A helical minibinder on a MarR family regulator

The surface that the binder covered on its target, a DNA-binding MarR family transcriptional regulator from Bacillaceae, was largely helical and hydrophobic. Phenylalanines, leucines and methionines from both ends of the target chain lined it, with a row of arginines along one helix and a more polar patch nearby. The binder had 63 residues and three helices. All structures and binding effects described here were computational estimates, which only experiment could confirm.

Target sequence: MKVNDQKIFELENLFRRVFRKMRNELRSTMGKYVSINEFAVLKNMKEGAVKASDLSKALDVSASHITTITDSLFEKELITRQRSAKDRRVVHLSLTDQGKELIVKIESLKSEYFKELFHLWTDNEVDDMIELFSKLDFTIDGHE

Starting binder: SKNISVSKLMLFFLYLVLQNDNLLVVLSDADAGGTEEEKREADEKIFRKIFPSFLKVLKVALQ

In silico complex, binder last:
């Protein structure tokens, strides 16, 4: 129902600040190795080779952005690229062994970051949150 | 509800959001170099996707 409009505005501002803080801390956690954008691209190759056009669709970013990101990952030796012999517009991307190892490393660093966020929470607090979000059938934009 | 901290609810909600690496993509290699307008637009795009879901969670939690 209607709550005090000033309180809603304050909540929005708090939400924006907390989101930015967490995103920046996550960026700092992985930034020694890759950007947030670079990591997302690497993870989309986890199940095997992908087309560059599939990355553009999956991440909702332009083809030029995908090219910029994949150029950086290629220079870091984290991916390989193969242009299709049948259609030179098609570029296939795959992880190198270094790329696979980096994904594992960054997932570990992210896990440590999230673990620290909750280290003062009681088991009951965690259980209450799990129950609440399970009842809401919570989904963010259909990716998992 | 008096049993659930709004700040903890917000933190847990955002933890779930941050598990989705695709959602966090805002700029190419200009993570540090995008214009202020580009950064603002990217932040707002993500905010518009997730804040309504947070309000729904909050409404249920406070009842």
């Amino acid at each position: 129902m209607k709550v005090n409009d000033q309180k809603i505005f304050e909540l929005e501002n708090l939400f924006r600040r907390v989101f930015r803080k967490m995103r920046n801390e996550l960026r700092s956690t992985m930034g020694k190795y890759v950007s947030i954008n670079e990591f997302a691209v690497l993870k989309n190759m986890k199940e095997g080779a992908v087309k560059a056009s599939d990355l553009s669709k999956a991440l909702d970013v332009s083809a030029s952005h995908i090219t910029t990101i994949t150029d950086s990952l290629f220079e870091k030796e984290l991916i390989t690229r193969q242009r299709s012999a049948k259609d030179r517009r098609v570029v296939h991307l795959s992880l190198t062994d270094q790329g696979k190892e980096l994904i594992v490393k960054i997932e570990s660093l992210k896990s440590e970051y999230f673990k620290e966020l909750f280290h003062l929470w009681t088991d009951n607090e965690v259980d209450d949150m799990i129950e609440l979000f399970s009842k809401l059938d919570f989904t963010i934009d259909g990716h998992e | 509800s008096k049993n659930i901290s709004v700040s903890k609810l917000m933190l847990f909600f955002l933890y779930l959001v941050l598990q989705n690496d695709n959602l966090l993509v805002v700029l190419s290699d200009a993570d540090a170099g995008g214009t202020e307008e580009e950064k603002r637009e990217a932040d707002e795009k993500i905010f518009r996707k997730i804040f309504p879901s947070f309000l729904k969670v909050l409404k249920v939690a406070l009842q």

Each mutant was built from the best design up to that point, called the incumbent, and compared with it. The starting binder was the first incumbent.

In the mutant with L11A and F13A, the binder's predicted hold on the target was essentially unchanged. In the first helix, Leu11 had lain against the target's Met22, Leu117, Phe118 and Trp121, whereas alanine reached only Leu117. Binder Ala13 still met the target's Phe133 and Phe138 but lost Phe15. Neither large side chain seemed essential, perhaps because neighbours covered much of the same surface.

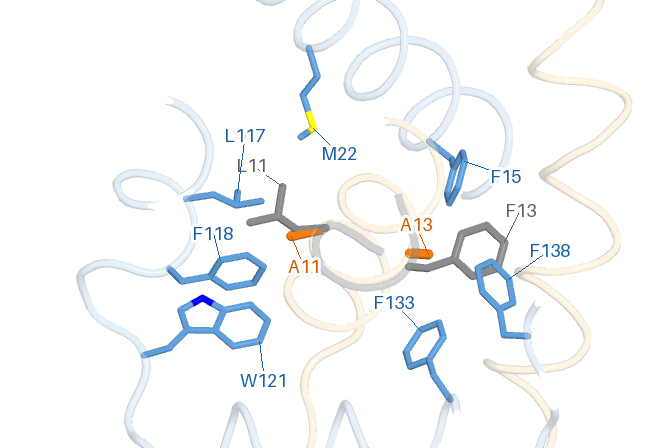
L11A and F13A, with old side chains in gray, new ones in orange and target residues, including Met22, Trp121 and Phe133, in blue. The close-ups each come from a single predicted structure, whose polar contacts are dashed; some don't hold up in repeat predictions, and the text doesn't count them.

After V6D and L11N, the binder showed rough parity with the incumbent in predicted affinity. Its Val6 had only grazed the target's Leu11, and aspartate made no lasting contact. Binder Asn11 retained just the target's Met22. Even a polar residue was thus tolerated at a position that had looked central to the hydrophobic interface.

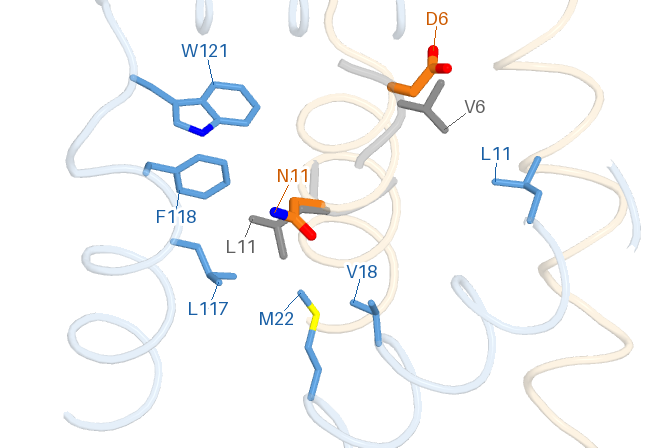
V6D and L11N beside the target's Leu11, Met22, Phe118 and Trp121.

Computed affinity following L16P and F54L turned out lower. The binder's Leu16 had rested on the target's Phe133 and Phe138, while proline met Ile140 instead. In the third helix, Leu54 kept the target's Phe15 but lost its Leu11. Proline lacks the backbone NH that a helix uses for hydrogen bonding, and other first-helix residues lost aromatic partners too. Distortion of that helix was plausible, although the edits were not tested separately.

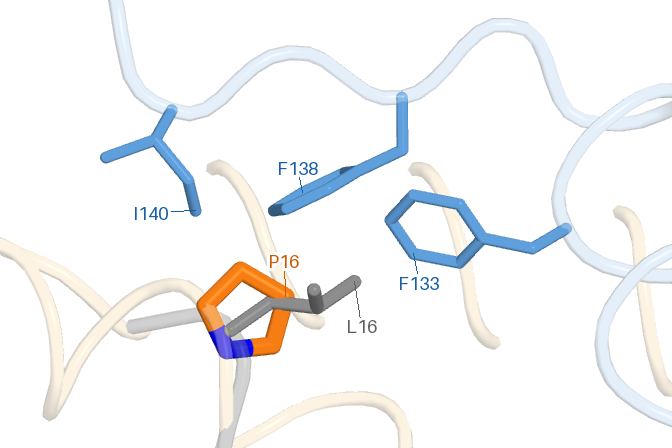
L16P with the target's Phe133, Phe138 and Ile140.

In the E44Q mutant, the modelled hold on the target stayed about the same. Glu44, in the binder's third helix, had formed a salt bridge with the target's Arg16, and glutamine replaced it with a hydrogen bond. A neutral partner apparently served this arginine about as well.

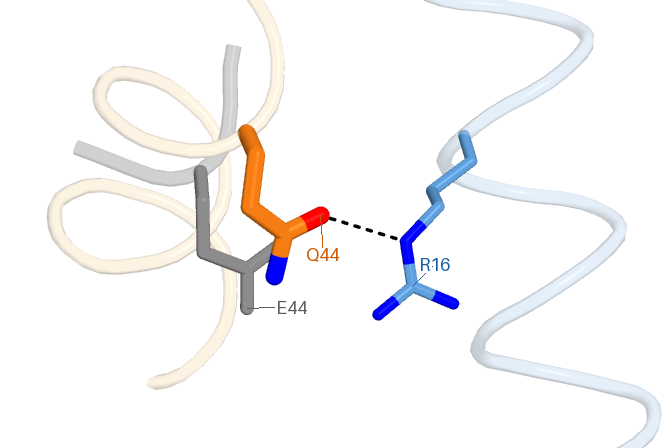
E44Q next to the target's Arg16.

After D43R, predicted affinity remained level with the incumbent's. The binder's Asp43 had formed salt bridges with the target's Arg20 and Arg23, whereas arginine found no stable partner. Reversing a charge beside these residues might have been costly, and the contacts did not explain why it was tolerated.

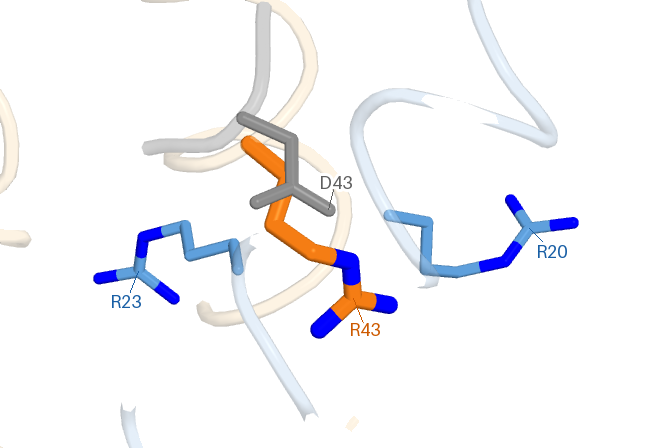
D43R with the target's Arg20 and Arg23.

Predicted affinity following I50Q fell sharply. Ile50, in the binder's third helix, had nestled against the target's Phe15, Phe19 and Ile140, and glutamine held none of them. The binder shifted on the target, and its first helix lost contacts with Glu125, Phe133 and Met22 there. An amide is costly to bury without hydrogen-bond partners, so the isoleucine had probably served as a hydrophobic anchor for the whole arrangement.

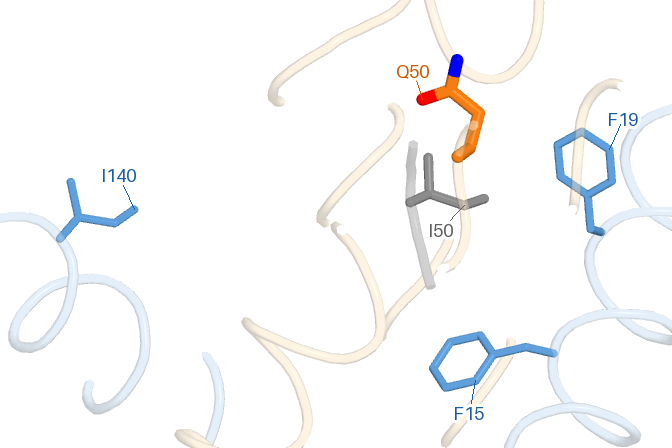
I50Q among the target's Phe15, Phe19 and Ile140.

With L24F and D29E, the binder's computed hold was little changed. In its second helix, Phe24 kept the leucine's contacts with the target's Phe19 and Ile36 and added Arg23. In the following loop, Asp29 had lacked a consistent partner, and glutamate merely brushed the target's His65. Both edits conserved the character of the side chain, and the incumbent remained.

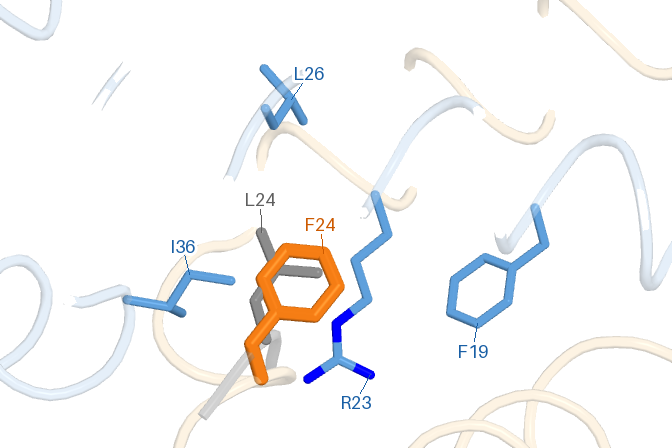
L24F with the target's Phe19, Arg23 and Ile36.

After E44Y, the binder was expected to match the incumbent in affinity. Its tyrosine lay against the target's Arg16 in place of the salt bridge, as aromatic rings often do with arginine, while binder Asp31 and Asp43 gained bridges to the target's Arg23 and Arg27, respectively. Position 44 again did not seem to need a negative charge.

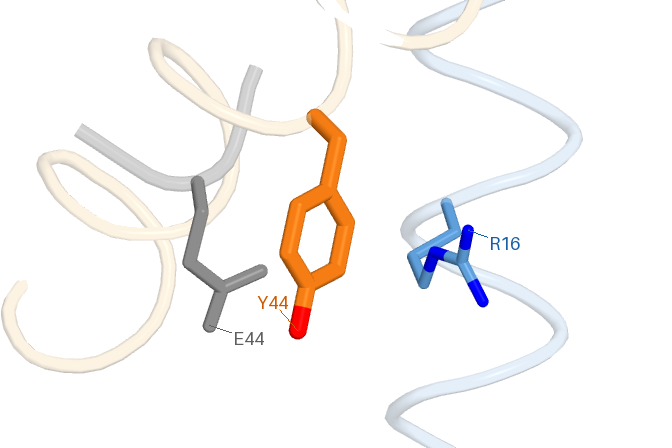
E44Y beside the target's Arg16.

Modelled affinity following D29N came out higher, and this mutant became the incumbent. The loop aspartate had made no regular contact, and asparagine only skimmed the target's Asp60. Elsewhere, binder Leu18 reached the target's Phe19, Val26 reached Leu59, and Lys39 gained a backbone hydrogen bond with Arg27. Removing a negative charge near Asp60 may have let the loop settle closer, which would also fit the lack of benefit from glutamate.

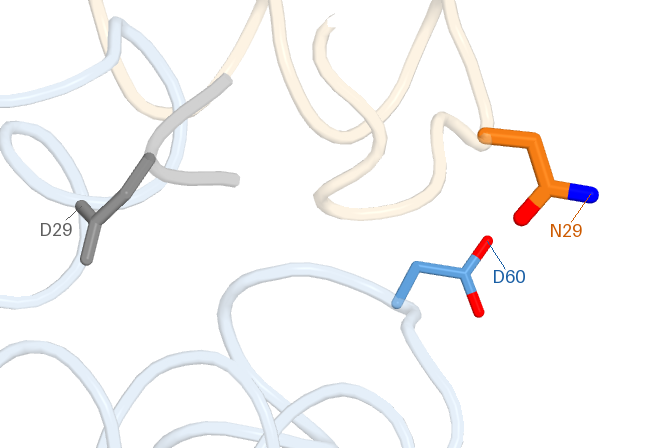
D29N near the target's Asp60, with the earlier binder superimposed on the new pose.

In the mutant with L14Q and D31K, the predicted hold was far weaker, and the binder could not be placed reliably on the target. Its Leu14 had sat among the target's Phe15, Val18, Phe19 and Met22, and its loop residue Asp31 had made a backbone hydrogen bond with the target's Asn37. A polar group in that hydrophobic cluster was a likely cause, but the charge reversal could also have contributed.

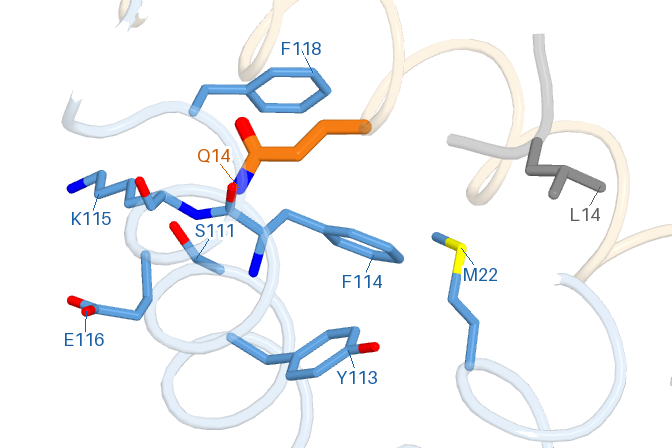
L14Q, with the mutant superimposed on the earlier design's pose and the target's Met22, Phe114 and Phe118 among the residues drawn.

After M10F, the binder showed a predicted loss in affinity relative to the incumbent. Met10, in the first helix, had touched the target's Leu14, Phe15 and Val18, and phenylalanine kept only the latter two. The binder's Ile50 also lost the target's Phe15, and its Leu18 lost Phe19. A rigid ring probably fitted this site less well than flexible methionine and disturbed the surrounding packing.

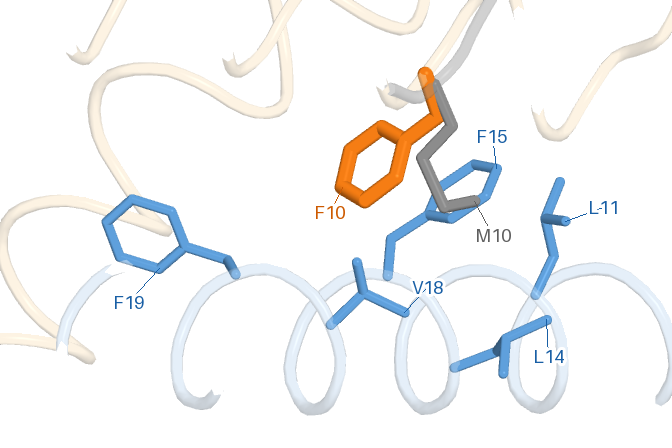
M10F with the target's Leu14, Phe15 and Val18.

Computed affinity following K39D and S53I rose, making this mutant the incumbent, with D29N retained. Both edits lay in the third helix. Asp39 preserved the lysine's backbone hydrogen bond and packing with the target's Arg27 and added a salt bridge to it. Binder Ser53 had only skirted the target's Phe138, Thr139 and Ile140, whereas isoleucine settled against Phe138. Better charge pairing and added hydrophobic contact were both credible explanations, and their shares could not be separated.

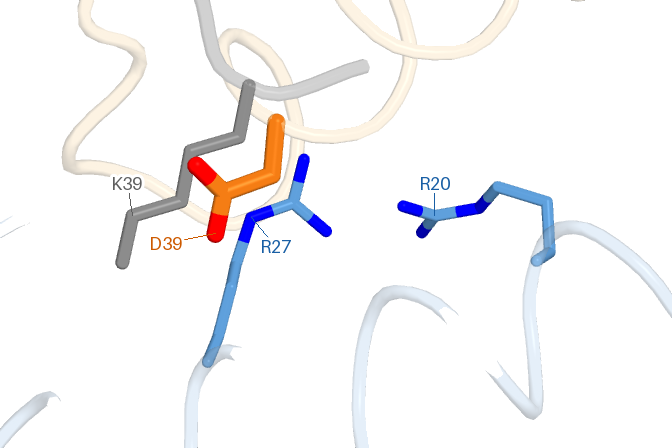
K39D with the target's Arg20 and Arg27.

In the mutant carrying L11F and L18M, the expected hold barely moved. Binder Phe11 met the target's Val18 and Met22 but gave up Leu117, Phe118 and Trp121. Further along the first helix, Met18 exchanged the target's Leu26 for Phe19 while keeping Met22, Arg23 and Phe114. These hydrophobic replacements seemed to redistribute contact without net gain.

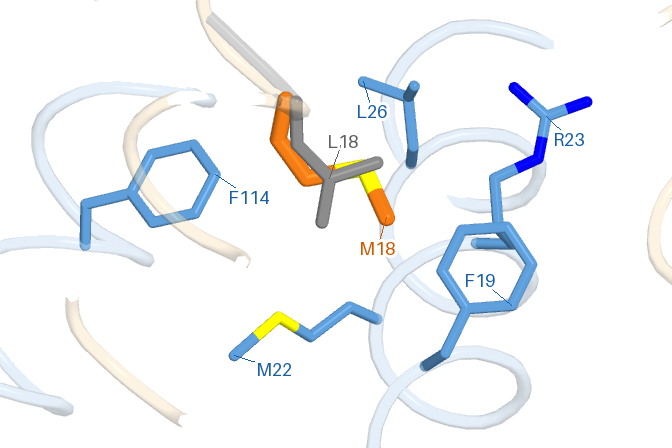
L18M among the target's Phe19, Met22, Arg23, Leu26 and Phe114.

After L14W and F47M, predicted affinity dropped below the incumbent's. Binder Trp14 kept all the leucine's partners and added a hydrogen bond to the backbone of the target's Phe15. In the third helix, Met47 retained the target's Glu12, Phe15 and Arg16 but lost Phe19. Crowding by tryptophan, loss of the phenylalanine ring, or both may have outweighed the extra bond.

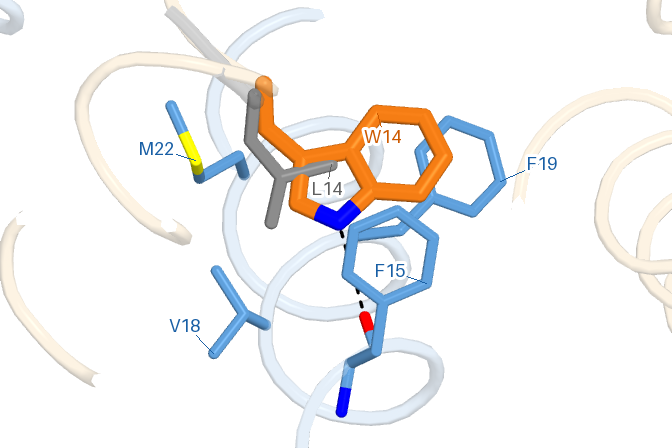
L14W with the target's Phe15, Val18, Phe19 and Met22.

Modelled affinity following E44R and I46L was lower. Binder Arg44 gave up the salt bridge to the target's Arg16 and found no substitute, while Leu46 kept the isoleucine's contact with the target's Phe19 and added Arg23. Since glutamine and tyrosine had both engaged Arg16 and been tolerated, repulsion between arginines was a reasonable suspect, though I46L could not be excluded.

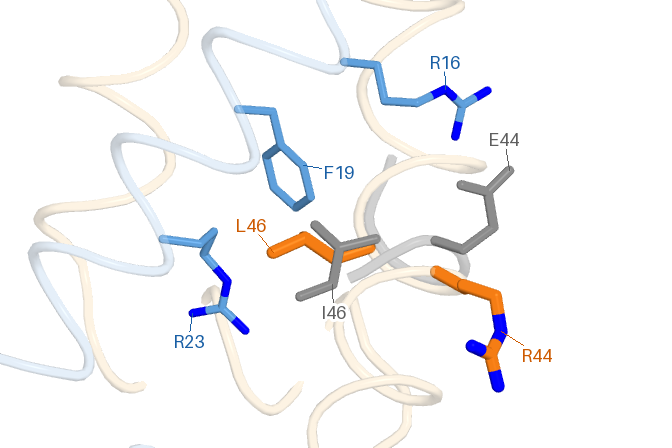
E44R and I46L with the target's Arg16, Phe19 and Arg23.

With V6I and L58I, the predicted hold was much as before. These residues, in the binder's first and third helices, made only glancing contact with the target's Leu11 both before and after editing. Conservative changes at the rim presumably had little to act on.

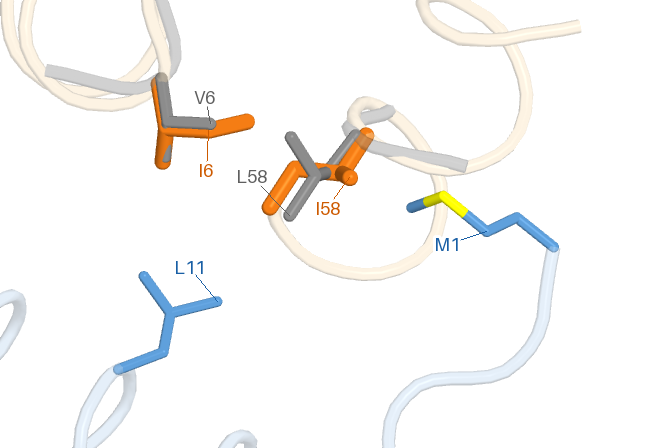
V6I and L58I near the target's Met1 and Leu11.

After L11F and F51W, the binder stood about even with the incumbent in computed affinity. Its Phe11 touched the target's Val18, Met22 and Leu117 but left Phe118 and Trp121. In the third helix, Trp51 met the same target residues as the phenylalanine had, namely Leu11, Glu12 and Phe15. The larger ring was accommodated without reaching anything new.

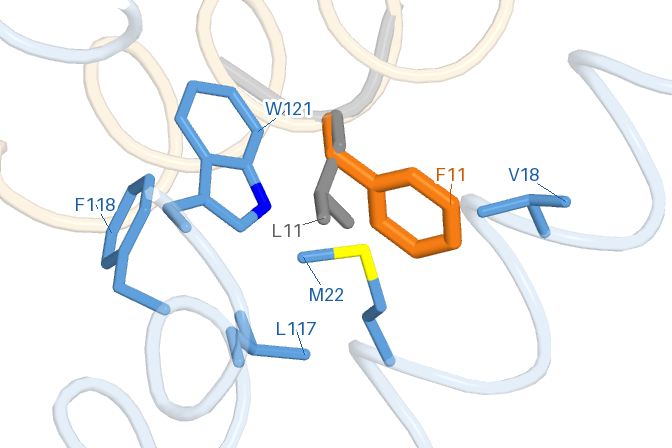
L11F with the target's Val18, Met22, Leu117, Phe118 and Trp121.

Predicted affinity following D43Q turned out much lower. In this incumbent, binder Asp43 lay against the target's Phe19 and formed salt bridges with Arg20, Arg23 and Arg27. Glutamine lost the bridges, leaving contact with Arg23 and a hydrogen bond to the target's Asn24. Arginine had been tolerated here in the starting binder, so the aspartate may have become important only as the interface changed and Arg27 joined its network. The contacts did not fully resolve the contrast.

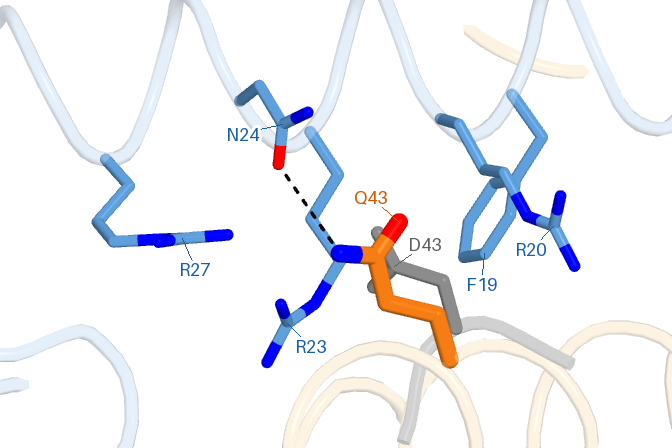
D43Q with the target's Phe19, Arg20, Arg23, Asn24 and Arg27.

In the N22I mutant, the binder's modelled hold was weaker. Asn22, in its second helix, had hydrogen-bonded to the target's Asn44 and leaned on Leu59. Isoleucine could form no such bond and only grazed the target's Ala58 and Leu59, so it apparently sacrificed a polar interaction without useful packing in return.

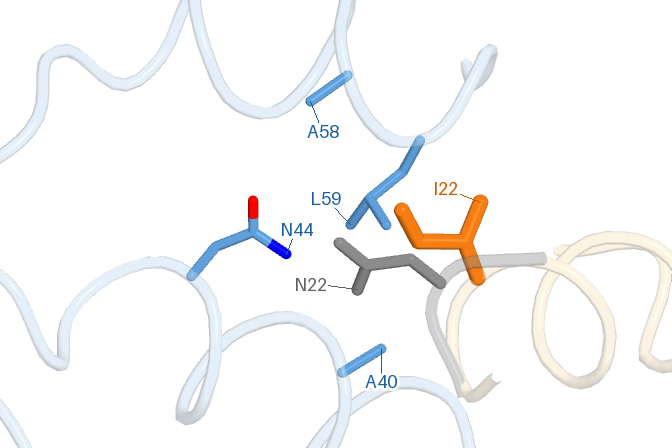
N22I with the target's Asn44, Ala58 and Leu59.

The best design overall carried D29N, K39D and S53I. It was predicted to bind far better than the starting binder, and its interface was modelled with confidence.

Final binder: SKNISVSKLMLFFLYLVLQNDNLLVVLSNADAGGTEEEDREADEKIFRKIFPIFLKVLKVALQ

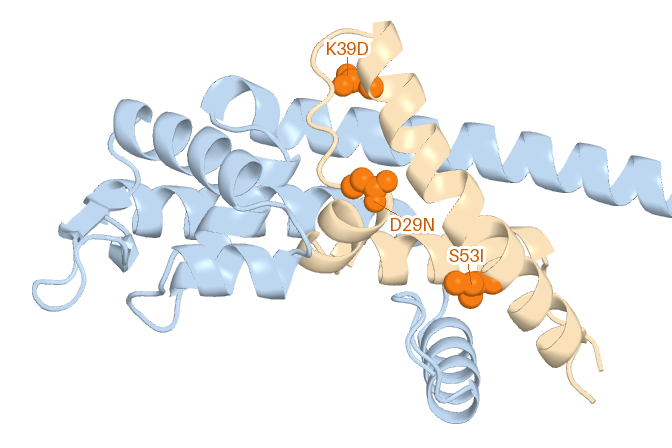
The final complex, with the target in pale blue, the binder in pale orange and the side chains that differ from the start as orange spheres.

The predictions favored a closely fitted hydrophobic centre around the target's Phe15, Val18 and Phe19. The clearest cases were binder Ile50, where glutamine was very costly, and Met10, which did better than phenylalanine. Paired edits also argued, less directly, for keeping binder Leu14, Leu16, Phe47 and Phe54, while Ile53 offered a nonpolar partner for the target's Phe138. Binder position 11 accepted small, polar and aromatic side chains despite its extensive contacts.

Around that centre, the predictions favored aspartates at binder positions 39 and 43 facing the target's Arg20, Arg23 and Arg27, although the value of Asp43 depended on the design around it. Position 44 could meet the target's Arg16 with an acid, an amide or an aromatic ring. Asparagine was preferred at binder position 22, bonded to the target's Asn44, and at position 29, near its Asp60. The changes to avoid were polar or bulkier side chains at binder positions closest to the centre, loss of Asp43 or Asn22 from the final interface, and, more tentatively, proline in the first helix or a positive charge facing the target's Arg16.